Q: The target is a PAS domain-containing protein from Deferribacterales, and the binder is an antibody Fv with a heavy chain (HC) and a light chain (LC), each numbered sequentially from its first residue.
Target sequence: MIGIGFDKLDELTDGVFYVDNKRRILFWNRGAEEITGYLKSECVGKMCFDDLLRHADHCGKELCRTDCPMQKTLKDGKPRELDAFLLNKRGERLPCTVSIKPLYDSTGAIRGATENFSLR
Starting binder: VH: EVKLVESGGGLVKPGGSLKLSCAASGFTILYYAMSWVRQTADKRLEWVASIIGDGFQAYSGSVKGRFTISRDIARNILYLQMSSLRSEDTAMYYCARGLDFFPTIDYWGQGTLVTVSA VL: DVVVTQTPLSLPVSLGDQASISCRSSQSLQALNGNNFLEWYLQKPGQSPKLLIYKASDRYSGVPDRFSGSGSGTDFTLKISRVEAEDLGVYYCFQDYDYPLTFGGGTKLEIK

This is the structural model for those sequences.
């Protein structure tokens, strides 16, 4: 992930964001803006679990509060893919495919994670 | 070779303004956390501000609202705009590069001295 | 805010002694994967600070193995097994786990 220019991530139609070890959003691409309606200026600096996307499974269970895939990846470094429902700025639940990967620094430490999401 | 060269320090009266620059070479500042750290005469270090990633900015409580960190990616320059300066802002100001996107500092510049005195 | 407190503030030693410096954090610096985001820096006279230890225990490139870091959560220690003249200066701990980022007050390692 390190070494990919931010301008290239803004060419994607997928939503892409990444967080630090406390799940604070440090990057929010144009795809994420278009899919969710949240601008990067509204997201950068906020925690990804603070009433933004509110990922839910097919039963409506909010994953970020009790069984957060992002938190699991931060802990064990394992990539995760899942189907989820993301809440957009208008309050609509969007069916998405979500891919989560660890973000390593140059020393090999996990310092964050990245999420890609796309509308199904 | 990684190099960080600060400039723009000097003597300024309380309430005044000053803009510091840090010319970076040997790496592209876009991909690194970039910070300002200051050292007062008693040798205490204080983190001042960082700019990371998509423009996330964080400030120490002592400077928030008075200082603005920014960068010119095309010229590879980090800035610190200081306003409403106080005597306690007197310090050596270091430009600092994070190890990666994260603010673990691995390179420090030589510093530029800011003196705030009536 | 996370407060990190170094002790002692001054540490007089003889060359060849072991030295030990403590850093205590008001909050845990341990991430979910177990890594601790606490660094140690040395500032030699007339120089900028230099990174010695990151992630509480990992030596930065070129740092001699007489330097070792340990600790977890809120309690961290830097040890120098046999102090040499080039080790003299001021040591700082630094947490980069949560904003605002904070330094300890420094420990001056000096000859008795």
């Amino acid at each position: 992930m390190i070494g990919i220019g931010f301008d290239k991530l803004d060419e994607l139609t997928d939503g892409v964001f990444y967080v630090d070890n406390k799940r604070r959003i440090l990057f929010w691409n144009r795809g994420a803006e278009e899919i969710t309606g949240y601008l990067k200026s509204e997201c950068v600096g906020k925690m990804c679990f603070d009433d933004l996307l509110r990922h839910a499974d097919h039963c409506g269970k909010e994953l970020c509060r009790t069984d957060c895939p992002m938190q699991k990846t931060l802990k064990d470094g394992k990539p995760r893919e899942l189907d989820a429902f993301l809440l957009n700025k208008r309050g609509e639940r969007l069916p998405c495919t979500v891919s989560i990967k660890p973000l390593y620094d140059s020393t090999g430490a996990i310092r964050g994670a990245t999420e890609n999401f796309s509308l199904r | 070779e990684v190099k960080l060269v600060e400039s723009g320090g000097g003597l300024v009266k309380p309430g005044g303004s000053l803009k510091l620059s840090c010319a970076a070479s040997g790496f592209t500042i876009l991909y690194y956390a970039m910070s300002w750290v200051r050292q007062t005469a008693d040798k205490r270090l204080e983190w001042v501000a960082s700019i990371i990633g998509d423009g996330f900015q964080a400030y120490s409580g002592s400077v928030k609202g008075r200082f603005t960190i920014s960068r010119d990616i095309a010229r590879n320059i980090l800035y610190l705009q200081m306003s409403s300066l106080r005597s306690e802002d007197t310090a050596m100001y270091y430009c600092a590069r994070g190890l990666d996107f994260f603010p673990t500092i691995d390179y420090w510049g030589q510093g530029t001295l800011v003196t705030v005195s009536a | 805010d996370v407060v990190v407190t170094q002790t002692p503030l001054s540490l007089p030693v003889s060359l060849g002694d072991q030295a030990s410096i403590s850093c205590r954090s008001s909050q845990s610096l341990q991430a979910l994967n177990g890594n601790n985001f606490l660094e140690w820096y040395l500032q030699k006279p007339g120089q900028s600070p230099k990174l010695l230890i990151y992630k509480a225990s990992d030596r930065y490139s070129g740092v001699p193995d007489r330097f070792s870091g340990s600790g977890s959560g809120t309690d961290f220690t830097l040890k120098i097994s046999r102090v040499e003249a080039e080790d003299l200066g001021v040591y700082y701990c630094f947490q980069d786990y949560d904003y605002p980022l904070t330094f300890g007050g420094g420990t001056k390692l000096e000859i008795k």
Nothing here is measured in a lab: the structures are predicted, and each effect is called from how a structure prediction model rates the interface. In the first trial, HC D100G, LC L32F and LC Y97F go in together. Does this variant show enhanced predicted affinity over the starting design?

A: No, diminished, by prediction, so the start remains the best design so far. In it, HC D100 sits in CDR-H3 against target I2, D105 and S106. Its side chain hydrogen-bonds to S106, backbone and side chain, despite the like charge of D105 nearby. LC L32 in CDR-L1 lies against Q71, L74 and K75, and LC Y97 in CDR-L3 against K22. The variant's binding pose is too uncertain to read new contacts from. Glycine has no side chain to hold S106, which may contribute, but the three swaps can't be separated.

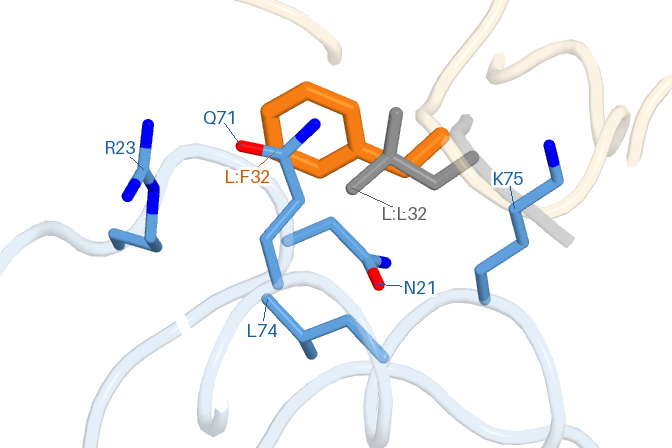
LC L32F, with the old side chain in gray, the new one in orange and target residues N21, R23, Q71, L74 and K75 in blue. Dashes in these pictures mark polar contacts in a single prediction; the text counts only contacts that most of the models share.

Q: Next, HC Y31T and HC F102H are tried on the same design. Do they improve predicted binding, or are they a liability?

A: They're a large liability, by prediction, and neither is kept. HC Y31, in CDR-H1, rests on target G5, while HC F102, in CDR-H3, covers D20 and R111. The model can't settle on a placement for the variant. Both swaps trade a large aromatic side chain for a smaller, more polar one, which probably costs contact area, though the pair doesn't show which loss matters more.

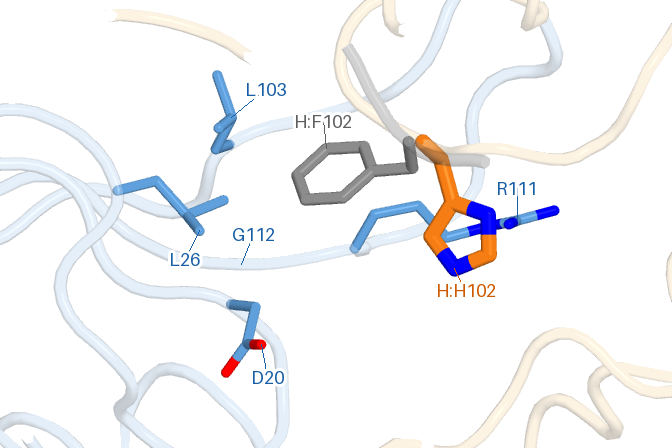
HC F102H beside target residues D20, L26, L103, R111 and G112.

Q: I would appreciate it if you could let me know whether HC L99M, on its own, tends to improve or spoil predicted binding to the target.

A: It tends to improve it, by prediction, and M99 is carried forward. HC L99, in CDR-H3, makes only slight contact with target D105, S106 and T107; M99 settles firmly against T107. Elsewhere, HC F101 gains contact with L26, LC N33 gains I110, and the backbone of LC D96 gains a hydrogen bond to R111. Methionine's longer, more flexible side chain probably reaches T107 better, and here the gain belongs to a single swap.

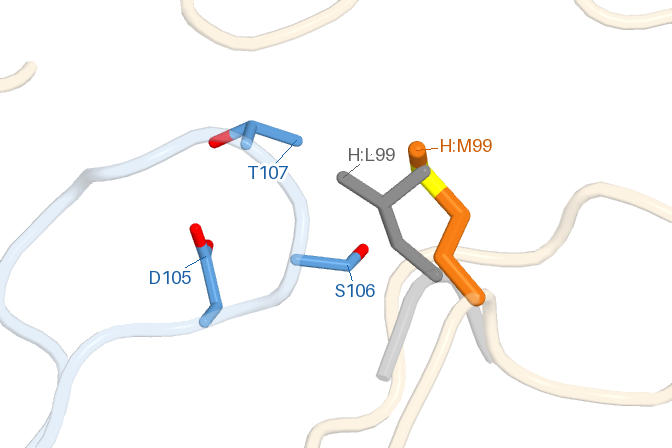
HC L99M beside target residues D105, S106 and T107.

Q: With M99 in place, HC D54N and HC F101Y come together. Will they let the binder engage the target more strongly?

A: No, less strongly, by prediction, and both are dropped. HC D54, in CDR-H2, pairs backbone to backbone with target L26, touches F27 and K40, hydrogen-bonds to the W28 backbone and forms a salt bridge with K40. N54 keeps only F27 and the W28 bond; being neutral, it can't form the salt bridge. Y101 keeps F101's contacts with I2, F6, Y18 and L26, and adds G3 and a side-chain hydrogen bond to the L26 backbone. Those additions don't rescue the pair, and the contacts don't settle which swap does the harm.

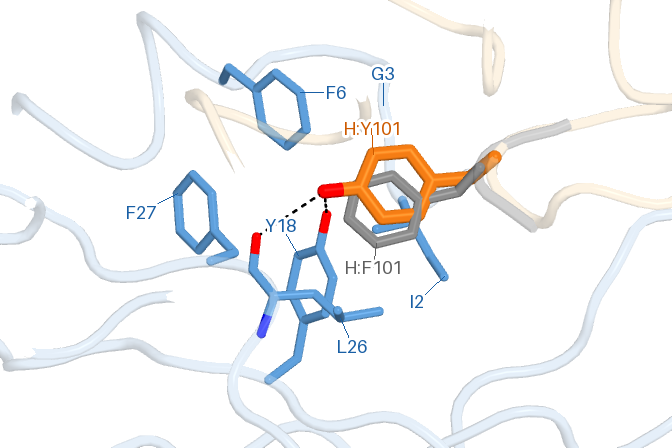
HC F101Y beside target residues I2, G3, F6, Y18, L26 and F27.

Q: HC Y31F is then tried alone. Does it show enhanced predicted affinity over the best design so far?

A: No, diminished, by prediction, so Y31 stays. In this design, HC Y31 lies against target G3 and F6; F31 holds G3 but exchanges F6 for I4. The swap removes only a hydroxyl group, and no hydrogen bond to the target is seen from it beforehand. The contacts therefore don't really explain the loss.

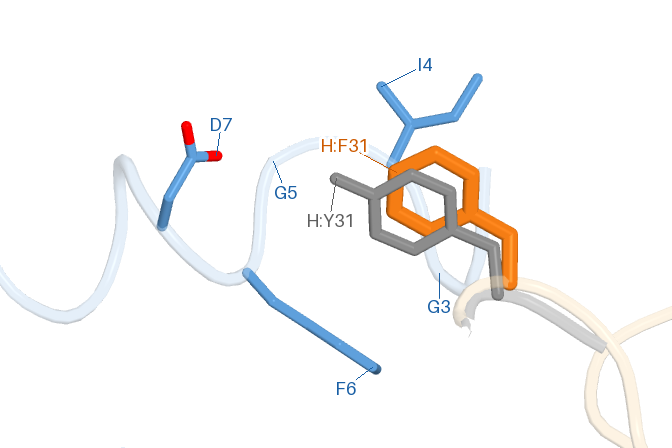
HC Y31F beside target residues G3, I4, G5, F6 and D7.

Q: LC Y99F removes a hydroxyl in CDR-L3. Does it improve predicted binding, or is it a liability?

A: Neither; it's predicted to be neutral, and it isn't carried forward. Before and after, the residue makes only light contact with target R24. Elsewhere, HC Y32 picks up M1 while HC L30 lets go of F6. The hydroxyl at LC 99 probably does little work here.

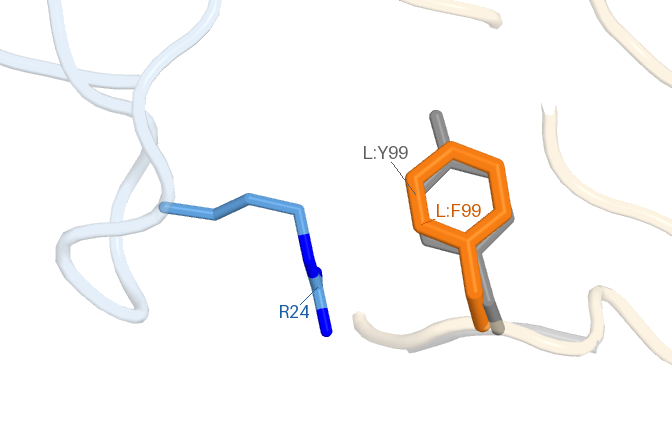
LC Y99F beside target residue R24.

Q: I would appreciate it if you could let me know whether HC D54T, HC D100Q and LC D96S, taken together, tend to improve or spoil predicted binding.

A: They tend to spoil it badly, by prediction, and none is kept. HC D54 still has its salt bridge with target K40 and its bonds to L26 and W28. HC D100 still hydrogen-bonds to S106 beside D105. LC D96, in CDR-L3, holds R111 through a salt bridge and a backbone hydrogen bond. The variant has no dependable pose. All three replacements are neutral, so the salt bridges to K40 and R111 can't form, a likely part of the cost, but the blame can't be divided.

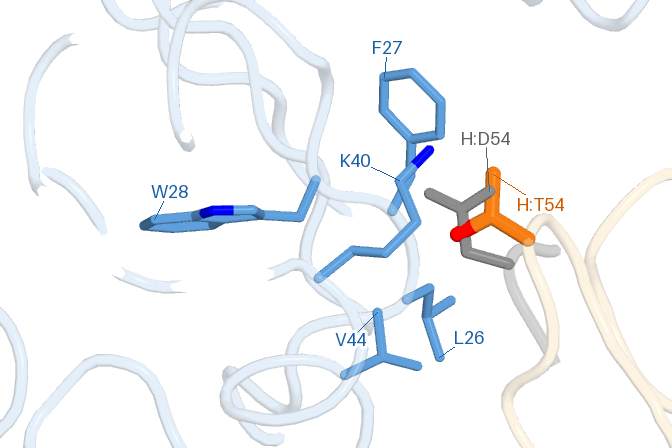
HC D54T beside target residues L26, F27, W28, K40 and V44.

Q: Now HC F56H, LC D96E and LC D98G. Will this set let the binder engage the target more strongly?

A: No, far less strongly, by prediction, and the best design so far is unchanged. HC F56, in CDR-H2, covers target R24, L26, V44 and G45. LC D96 grips R111, and LC D98 touches K22. The model offers no reliable arrangement for the variant. Histidine is smaller and more polar than phenylalanine, and glycine leaves nothing at LC 98 to meet K22; either may hurt. Glutamate keeps the charge at LC 96, but its own effect is hidden in the group.

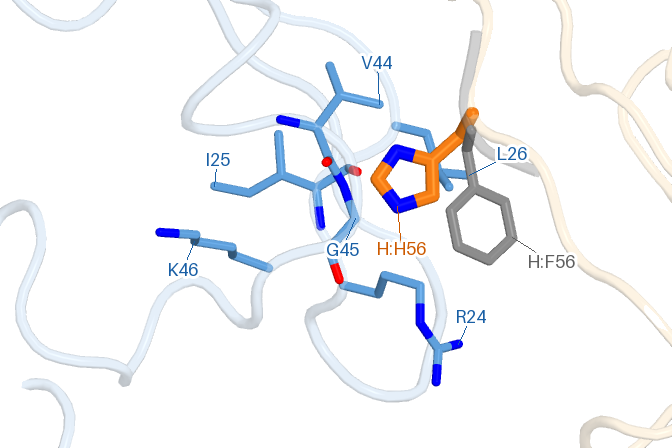
HC F56H, laid onto the earlier design's pose, beside target residues R24, I25, L26, V44, G45 and K46.

Q: HC D54M and LC L32P are next. Does this variant show enhanced predicted affinity over the best design so far?

A: Yes, enhanced, by prediction, and both swaps are carried forward. M54 gives up the salt bridge with target K40 and the bonds to L26 and W28, but lies on F6, Y18 and F27. P32 keeps L74 and K75, trading Q71 for N21. LC Y97 also gains N21, and LC D98 gains a salt bridge with K22, while HC L30 loses F6, HC F56 loses G45 and HC F101 loses L26. A greasy methionine plausibly suits that aromatic patch better than a charged aspartate, though the gain belongs to the pair.

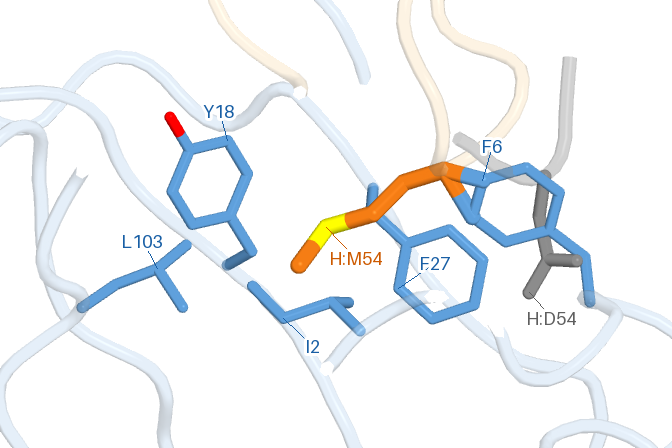
HC D54M, with the old binder laid onto the new pose, beside target residues I2, F6, Y18, F27 and L103.

Q: On that design, HC G98A, LC N33S and LC Y97N are combined. Do they improve predicted binding, or are they a liability?

A: They improve it, by prediction, and all three are kept. HC 98 has no steady target contact before or after. S33 keeps N33's contact with target I110 and adds a backbone-to-backbone hydrogen bond with L74. N97 loses N21 and only grazes K22, and LC D98 loses its salt bridge with K22. The smaller serine may let the backbone sit closer to L74, but the trial doesn't isolate it.

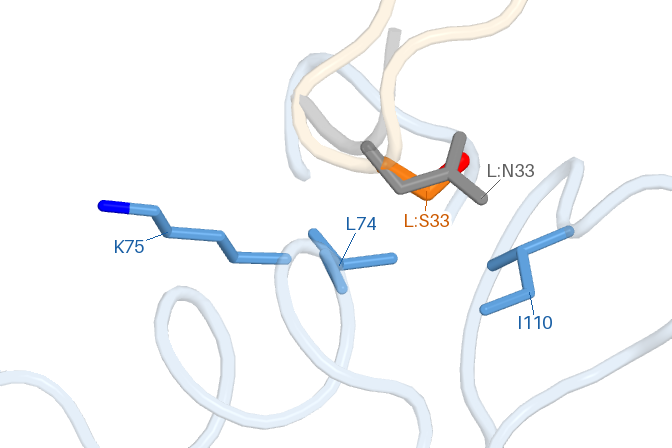
LC N33S beside target residues L74, K75 and I110.

Q: I would appreciate it if you could let me know whether HC G55E, HC D100Q and HC F101I together tend to improve or spoil predicted binding.

A: They tend to spoil it, by prediction, and all are dropped. E55 gains real contact with target K40 and V44, where G55 only brushes V44. Q100 still touches D105 and S106 but loses both hydrogen bonds to S106. I101 keeps F6 and loses I2 and L26. HC F102 swaps D105 for L26, and LC K55 gains A109. Isoleucine is smaller than phenylalanine, so it probably covers less, but the damage can't be pinned on one swap.

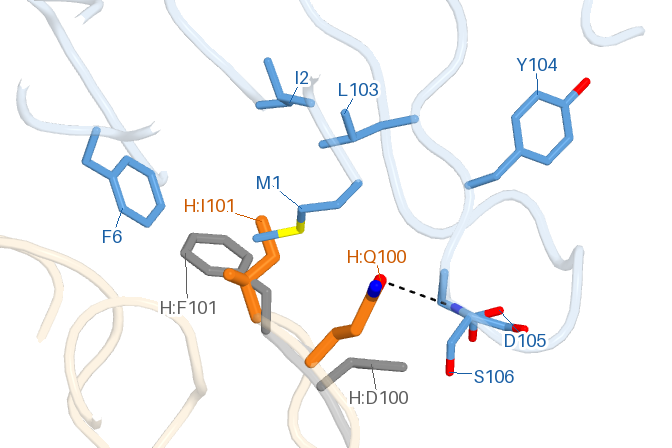
HC D100Q and HC F101I beside target residues M1, I2, F6, L103, Y104, D105 and S106.

Q: HC T28S and HC P103G follow. Will they let the binder engage the target more strongly?

A: No, about as strongly, by prediction, so neither is carried forward. HC 28 has no steady target contact with either residue, and HC 103 only grazes target R111 in both designs. HC M54 gains L26, while LC D96 loses its backbone hydrogen bond to R111. Positions with so little contact probably have little to lose.

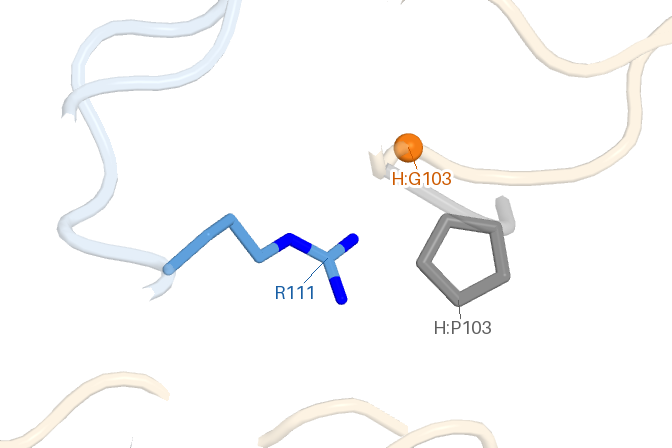
HC P103G, with the old binder laid onto the new pose, beside target residue R111.

Q: HC P103G returns, this time with HC G53P. Does the pair show enhanced predicted affinity over the best design so far?

A: No, comparable, by prediction, and the design stays as it was. In CDR-H2, G53 brushes target F6; P53 brushes I2, G3 and F6. G103 again only grazes R111. Around them, HC I52 gains L26, HC M54 gains I2 and HC F101 trades F6 for Y104, while HC F102 loses I2 and D105. These gains and losses may roughly cancel.

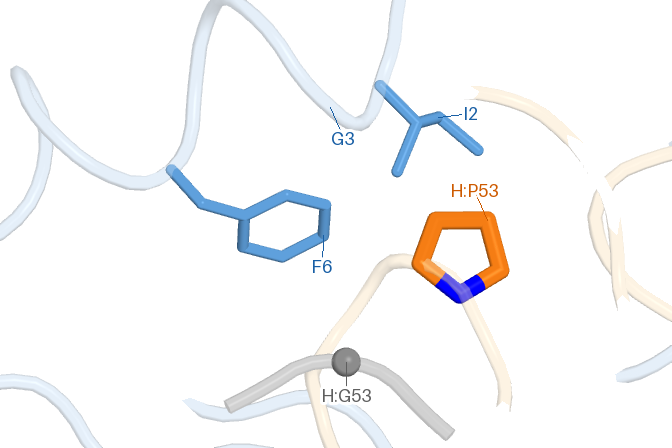
HC G53P beside target residues I2, G3 and F6.

Q: HC F56D, HC D100L and LC S33A go in together. Do they improve predicted binding, or are they a liability?

A: They're a severe liability, by prediction, and none is kept. HC F56 covers target R24, L26, V44 and G45, HC D100 holds S106, and LC S33 pairs with L74 and touches I110. No credible pose emerges for the variant. Leucine's side chain can't hydrogen-bond to S106, and aspartate puts a charge where an aromatic ring met L26 and V44. Both probably hurt, but their shares are unknown, as is alanine's.

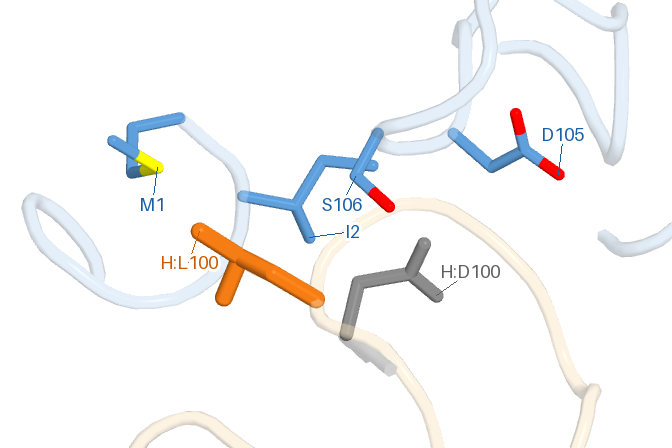
HC D100L, laid onto the earlier design's pose, beside target residues M1, I2, D105 and S106.

Q: I would appreciate it if you could let me know whether HC Y31W with LC S33W tends to improve or spoil predicted binding.

A: It tends to spoil it badly, by prediction, and both are dropped. W31 trades target G3 for G5 and keeps I4. W33 touches K75, D76, G77 and I110, and its side chain hydrogen-bonds to the K75 backbone, but the backbone pairing with L74 disappears. Tryptophan is much bulkier than serine and may crowd this spot. More contacts don't mean a better predicted interface here.

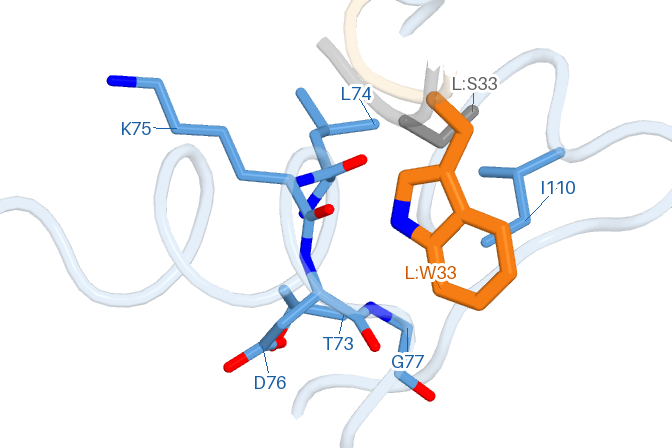
LC S33W beside target residues T73, L74, K75, D76, G77 and I110.

Q: Then HC I52L, HC G53P and HC F101M. Will they let the binder engage the target more strongly?

A: Yes, more strongly, by prediction, and all three are carried forward. HC 52 has no steady target contact either way, and P53 only brushes target G3 and F6. M101 keeps I2 but gives up F6 and L26. Meanwhile HC M54 gains L26, HC F102 trades I2 for L103, and LC K55 gains contact with T107. Flexible methionine may let its neighbors settle better, but the trio shares the credit.

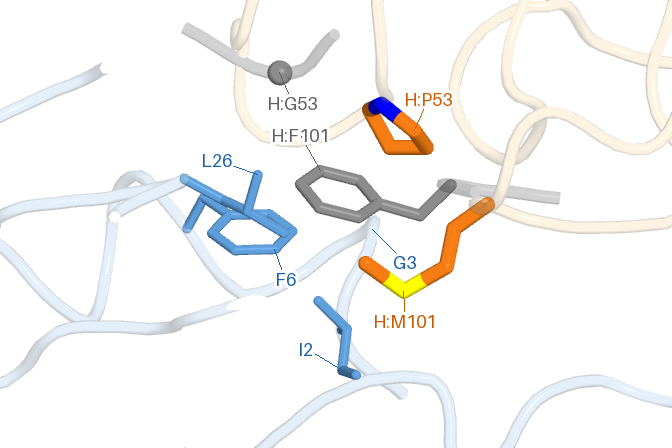
HC F101M and HC G53P beside target residues I2, G3, F6 and L26.

Q: Which design finishes as the best?

A: The one from this last trial, predicted to be far better than the start. It carries HC I52L, G53P, D54M, G98A, L99M and F101M, and LC L32P, N33S and Y97N.
Final binder: VH: EVKLVESGGGLVKPGGSLKLSCAASGFTILYYAMSWVRQTADKRLEWVASILPMGFQAYSGSVKGRFTISRDIARNILYLQMSSLRSEDTAMYYCARAMDMFPTIDYWGQGTLVTVSA VL: DVVVTQTPLSLPVSLGDQASISCRSSQSLQAPSGNNFLEWYLQKPGQSPKLLIYKASDRYSGVPDRFSGSGSGTDFTLKISRVEAEDLGVYYCFQDNDYPLTFGGGTKLEIK

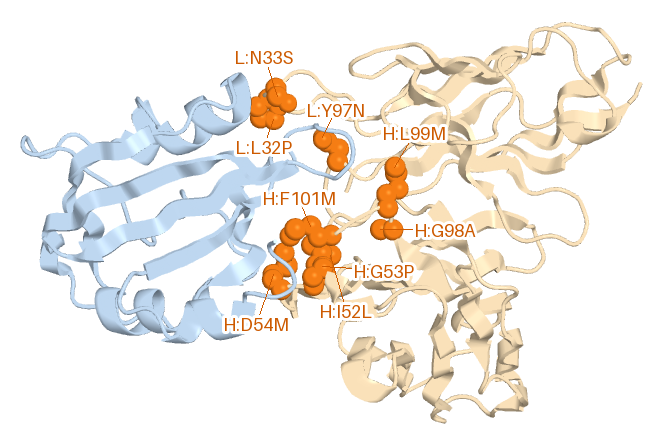
The whole final complex, with the target in pale blue, the binder in pale orange and the side chains that differ from the start as orange spheres.

Q: So what does this target want from a binder?

A: The predictions favor greasy, flexible side chains from the heavy chain. M99 against target T107 is the clearest case, because it was tested alone. M54 on F6, L26 and F27 looks good too, though it arrived with LC P32; asparagine and threonine there appeared only in losing groups. At HC 101, methionine came in with a winning group, tyrosine and isoleucine with losing ones.

Aromatics seem worth keeping at HC 56, over R24, L26 and V44, and at HC 102, near L103 and R111, since every polar or charged replacement sat in a much weaker variant. HC Y31 is best left alone: even losing its hydroxyl is predicted to hurt.

Acids suit the target's basic residues: LC D96 for R111, LC D98 for K22 and R24. HC D100 holds S106 despite nearby D105, and glycine, glutamine and leucine there all fell in losing groups. LC 33 seems to want a small serine beside L74 and I110, and to reject tryptophan's bulk, though that too was tested in company. HC P103 and LC Y99 look tolerant of the swaps tried, so effort is better spent elsewhere.